# Mutating a minibinder against a Streptomyces DUF1877 domain-containing protein

Target sequence: MGVLFGYYAAADDQDAGRAVVRTDGEPSGTGYDQFVVKGVDPIVDLLTVEFVLTGRPASVIKADPRHGHLVATVGEGDVVSVSLTDAFRDELASVDREFLNDVARSWASSGRFSTPPDEDHLADFLQQLAALAERAVGQGHGLYCWICP

Starting binder: NLGESFVKSILRLADKFSVSGERSARRLARSYIRELRRRATTAEERREARILIRFFRRYFRYLLRRFYR

All structures and outcomes here are a model's predictions, plausible but untested by experiment.

## F55V and R58M

What do F55V and R58M do in the binder's third helix? Computed binding barely moves, so the starting design remains the running best. F55 lies against target G77, V80, I147 and P149, whereas valine reaches only V80. Methionine gives up the salt bridge to target D78 but adds packing on V3, which may compensate.

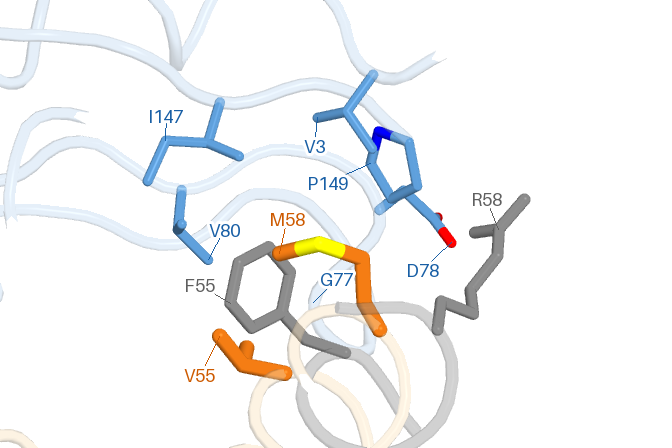
F55V and R58M, with old side chains gray, new ones orange, and target residues including D78, V80 and P149 blue. Here and below, any dashes link polar atoms that lie close in one sampled model; the discussion ignores those that don't recur across predictions.

## L11Y and F55L

How does L11Y, in the first helix, fare with F55L? Computed binding drops sharply. L11 normally rests on target I43 and H67, where tyrosine may be too bulky. The model cannot place this variant reliably, so neither mutation can be singled out.

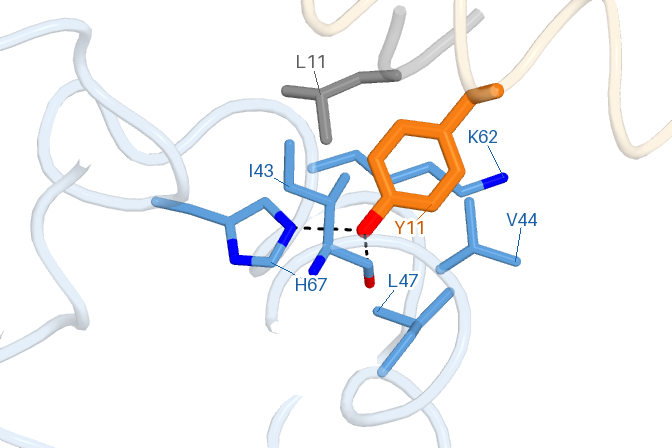
L11Y beside target I43, V44 and H67.

## I51V and L52S

What if the third helix takes I51V and L52S? The calculation disfavors the pair and leaves its placement uncertain. I51 had met target T73 and E76, while L52 grazed L70 and T73. Smaller side chains, one of them polar, may weaken this packing.

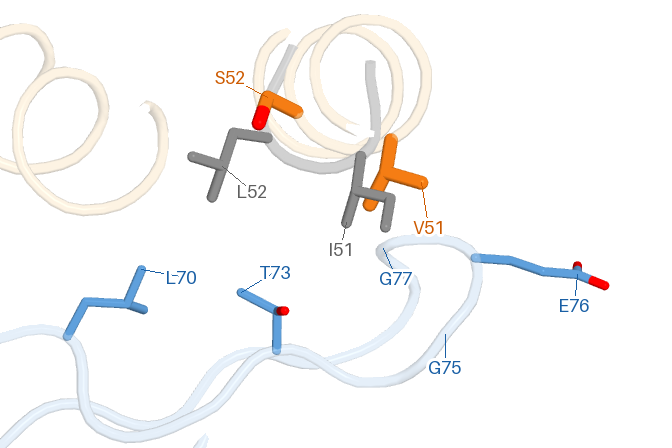
I51V and L52S near target L70, T73 and E76.

## F55T and F67I

Does pairing F55T with F67I help? By the model, this variant is less likely to bind, and its position is unclear. It removes the rings that covered the target's V80 patch and its V44 and R112, possibly costing nonpolar contact.

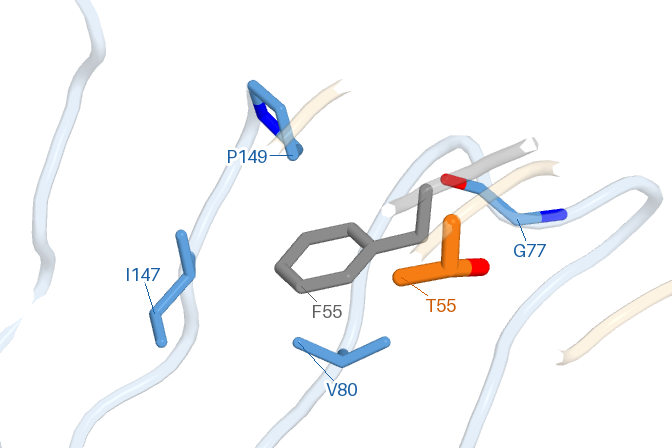
F55T among target V80, I147 and P149.

## A14Y and F55Y

What comes of introducing tyrosines through A14Y and F55Y? Computed binding goes down, with no dependable arrangement. A large ring may not fit where A14 touches target V44, or the new hydroxyl may suit the nonpolar V80 patch poorly.

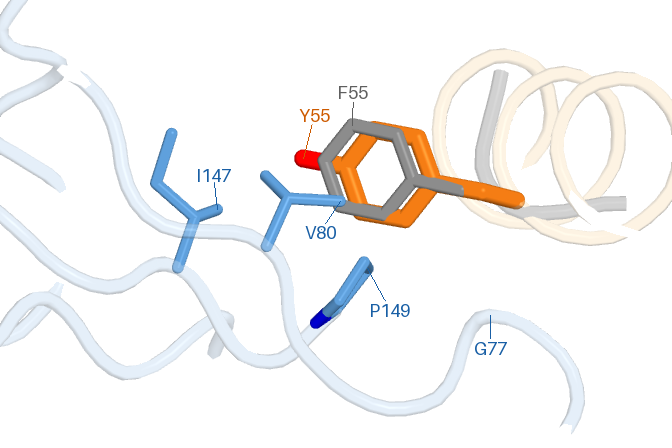
F55Y with target G77, V80, I147 and P149.

## E4Y and V7L

How do E4Y and V7L perform in the first helix? They are predicted to be harmless, but are not kept. Binder position 4 makes no lasting contact either way. V7 touches only target G68, while leucine also reaches I43, L70 and V82. Elsewhere, binder F67 loses target V44.

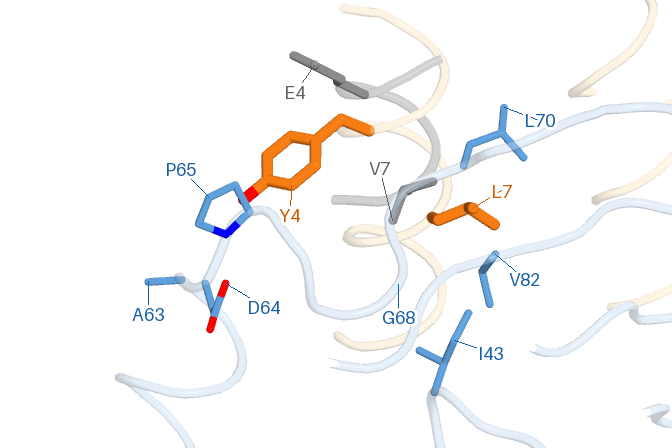
V7L and E4Y with target I43, G68, L70 and V82.

## Y59L and L63F

What happens with Y59L and L63F in the third helix? The pair is predicted to be harmful, and its contacts are uncertain. Y59 sits against target F5, D41 and I147 and gives D41 a hydrogen bond that leucine cannot supply. Phenylalanine might also crowd target D41 and V44, which L63 only brushes.

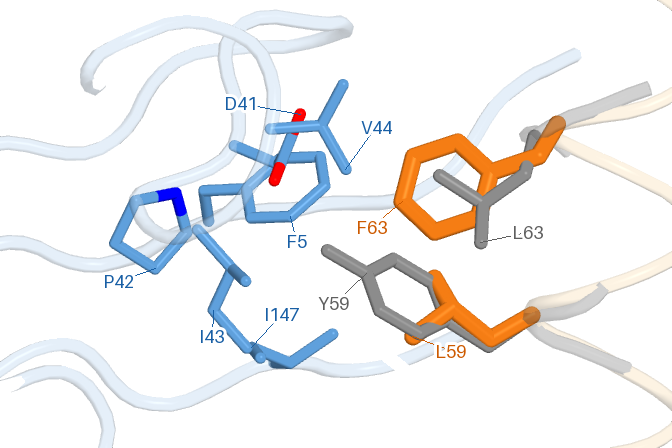
Y59L and L63F near target F5, D41 and V44.

## V7M and Y62R

Is V7M with Y62R an improvement? Computed binding falls, and the model settles on no clear placement. Methionine lengthens the side chain facing target G68. Arginine replaces a tyrosine that covers target V3, F5 and G39 and hydrogen-bonds to D41 and the G39 backbone. Losing that ring is a plausible cause.

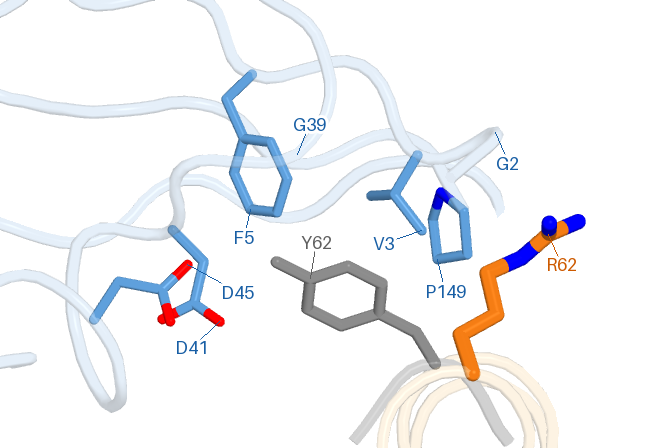
Y62R beside target V3, F5, G39 and D41.

## S18Q and I51V

What about S18Q together with I51V? Computed binding holds level, and neither is kept. Binder position 18 still skims target R112, while valine retains target T73 but loses E76. This tolerance suggests that L52S was the costlier mutation in the earlier I51V variant.

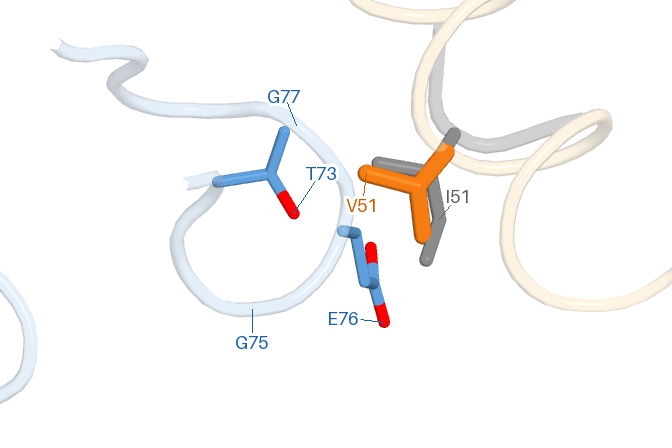
I51V next to target T73 and E76.

## V7M and R54H

How does V7M do alongside R54H? Computed binding goes up, and this becomes the running best. Methionine keeps target G68 and extends to the nonpolar V82. Histidine trades a hydrogen bond to the target's E76 backbone for contact with G77. Binder K8 now hydrogen-bonds to the backbones of target K62, D64 and H67, although binder I10 and F67 lose their packing. The result also points to Y62R as the earlier liability.

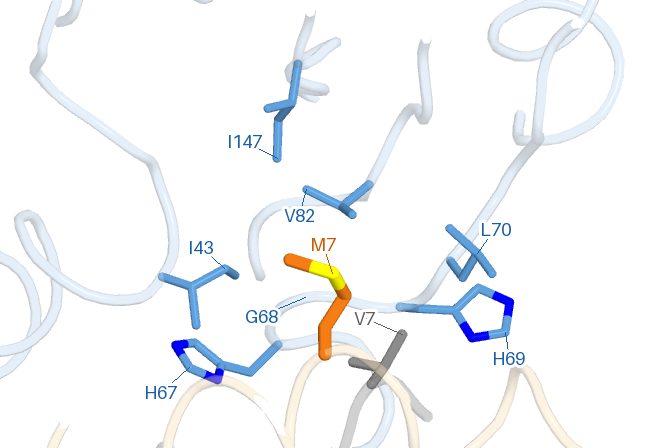
V7M among target I43, G68 and V82.

## S18T and H54R

Does it matter if S18T is added and H54R restores the arginine? The calculation is indifferent, so the running best stands. Binder position 18 has no stable partner, and arginine touches target E76 instead of G77. Histidine appears dispensable, suggesting that V7M drove the preceding gain.

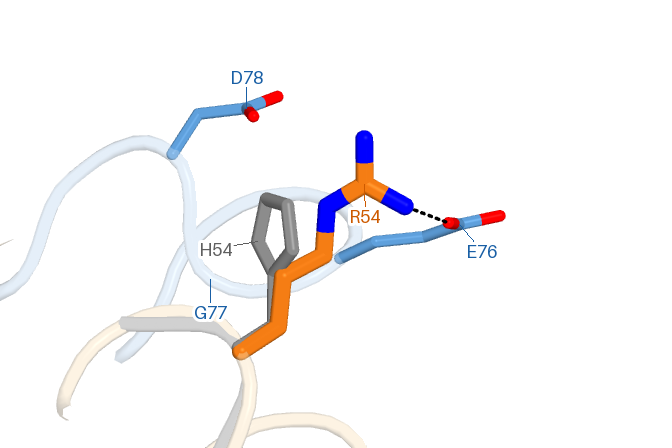
H54R by target E76, G77 and D78.

## F55A and R66N

What is the effect of F55A with R66N? The calculation strongly disfavors them and yields no trustworthy complex. Alanine removes the ring from the target's V80 patch. Asparagine lacks the charge and reach with which R66 pairs with target D45 and rests on F113. Either loss could matter.

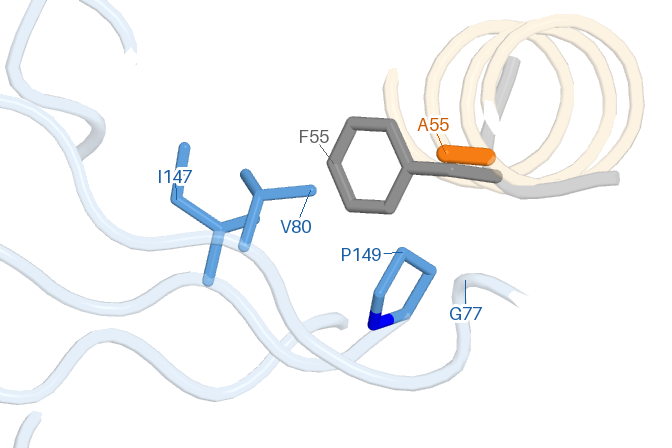
F55A laid onto the earlier design's pose, near target V80, I147 and P149.

## S18T and Y62K

How does S18T fare with Y62K? By the model, binding is far less likely, and the placement is unresolved. Since S18T was tolerated before, the likely cause is lysine, a poor substitute for a flat ring against target V3 and F5.

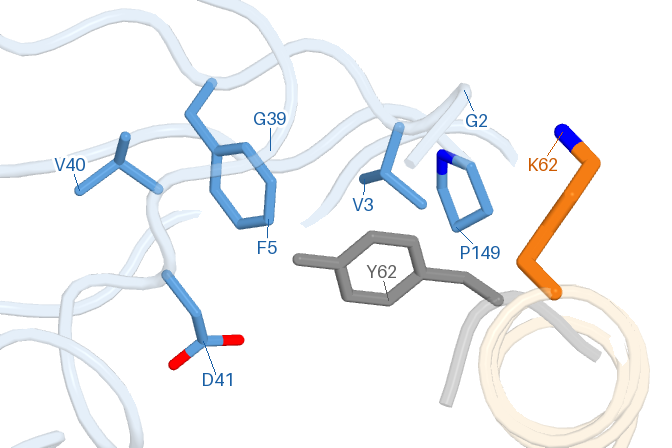
Y62K beside target V3, F5 and G39.

## K8R and L36I

Do the conservative mutations K8R and L36I make a difference? Computed binding goes down. Arginine keeps the hydrogen bond to the target's K62 backbone but loses those to D64 and H67, perhaps because lysine's compact tip fits this loop better. L36I, in the second helix, has no steady target contact but could act indirectly.

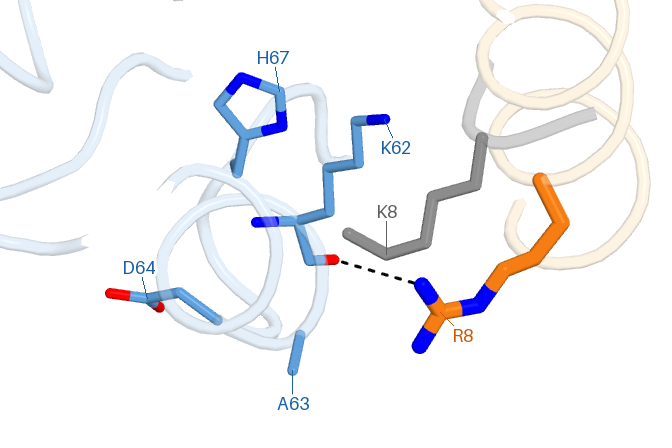
K8R with target K62, D64 and H67.

## Y59K and Y62E

What follows from Y59K and Y62E? They are predicted to be very harmful, leaving no reliable pose. Charged side chains replace both rings over the target's nonpolar V3, F5 and I147, and glutamate may also be repelled by target D41.

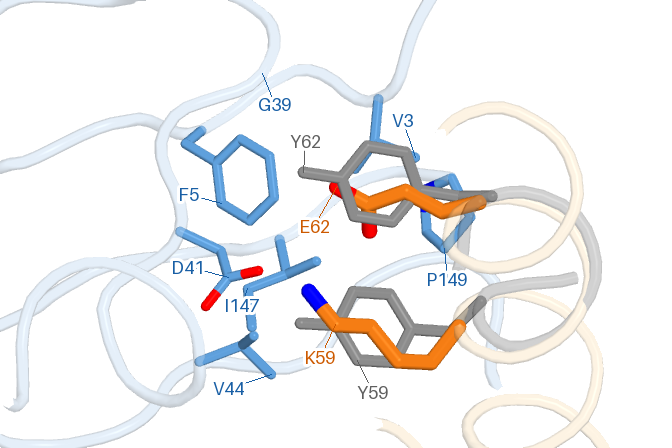
Y59K and Y62E laid onto the earlier design's pose, near target V3, F5, D41 and I147.

## L11M and T41R

Where do L11M and T41R lead? The calculation favors them, and both enter the running best. Methionine touches target I43 and K62 just as leucine did, and binder position 41, in a loop, makes no lasting target contact. The contacts do not explain the gain.

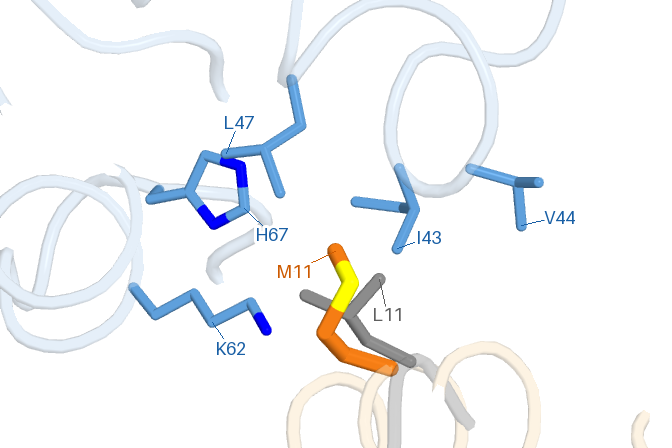
L11M near target I43, K62 and H67.

## A29G and H54R

What does H54R do when paired with A29G? Computed binding rises, and both are kept. Arginine regains its hydrogen bond to the target's E76 backbone and forms a salt bridge with D78, while binder R66 gains one with target D41. These charge pairs may help, but H54R appeared neutral earlier, and A29G in the second helix could contribute without steady target contact.

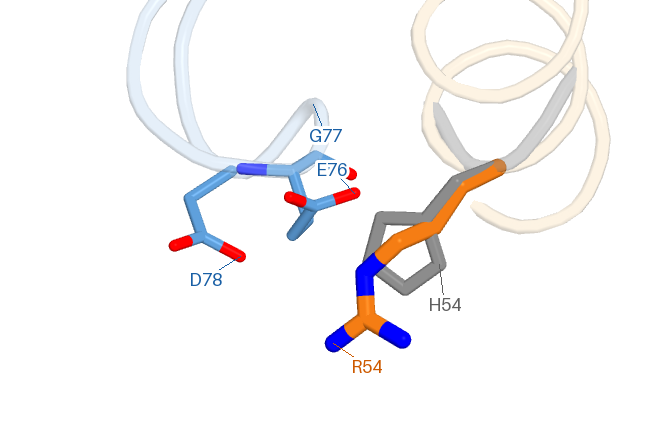
H54R alongside target E76, G77 and D78.

## The final design

The overall best carries V7M, L11M, A29G and T41R, and its computed binding is far above that of the start, with a confidently modelled interface.

Final sequence: NLGESFMKSIMRLADKFSVSGERSARRLGRSYIRELRRRARTAEERREARILIRFFRRYFRYLLRRFYR

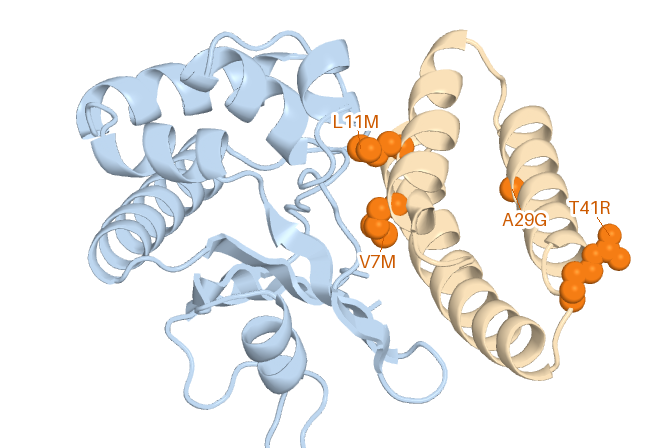
The final complex, with the target pale blue, the binder pale orange and side chains that differ from the start as orange spheres.

## What this target wants

In the binder's first helix, the predictions favor flexible nonpolar side chains: M7 against target I43, G68 and V82, and M11 against I43, K62 and H67. Lysine appears preferable to arginine at binder position 8 for bonding to the target backbone, and binder D15 pairs with target K62.

In the third helix, they favor aromatic rings flanked by arginines. Binder F55 covers target V80, I147 and P149, while binder Y59 and Y62 share target F5, with Y59 also hydrogen-bonding to target D41. Binder R54 and R58 pair with target D78, and binder R66 with target D41 and D45.

The clearest thing to avoid, by the model, is replacing those tyrosines with charged residues. Variants that remove R66, put serine at 52 or put tyrosine at 11 or 14 are also disfavored, though each carries another mutation. So are most replacements of F55, with only valine, paired with R58M, breaking even.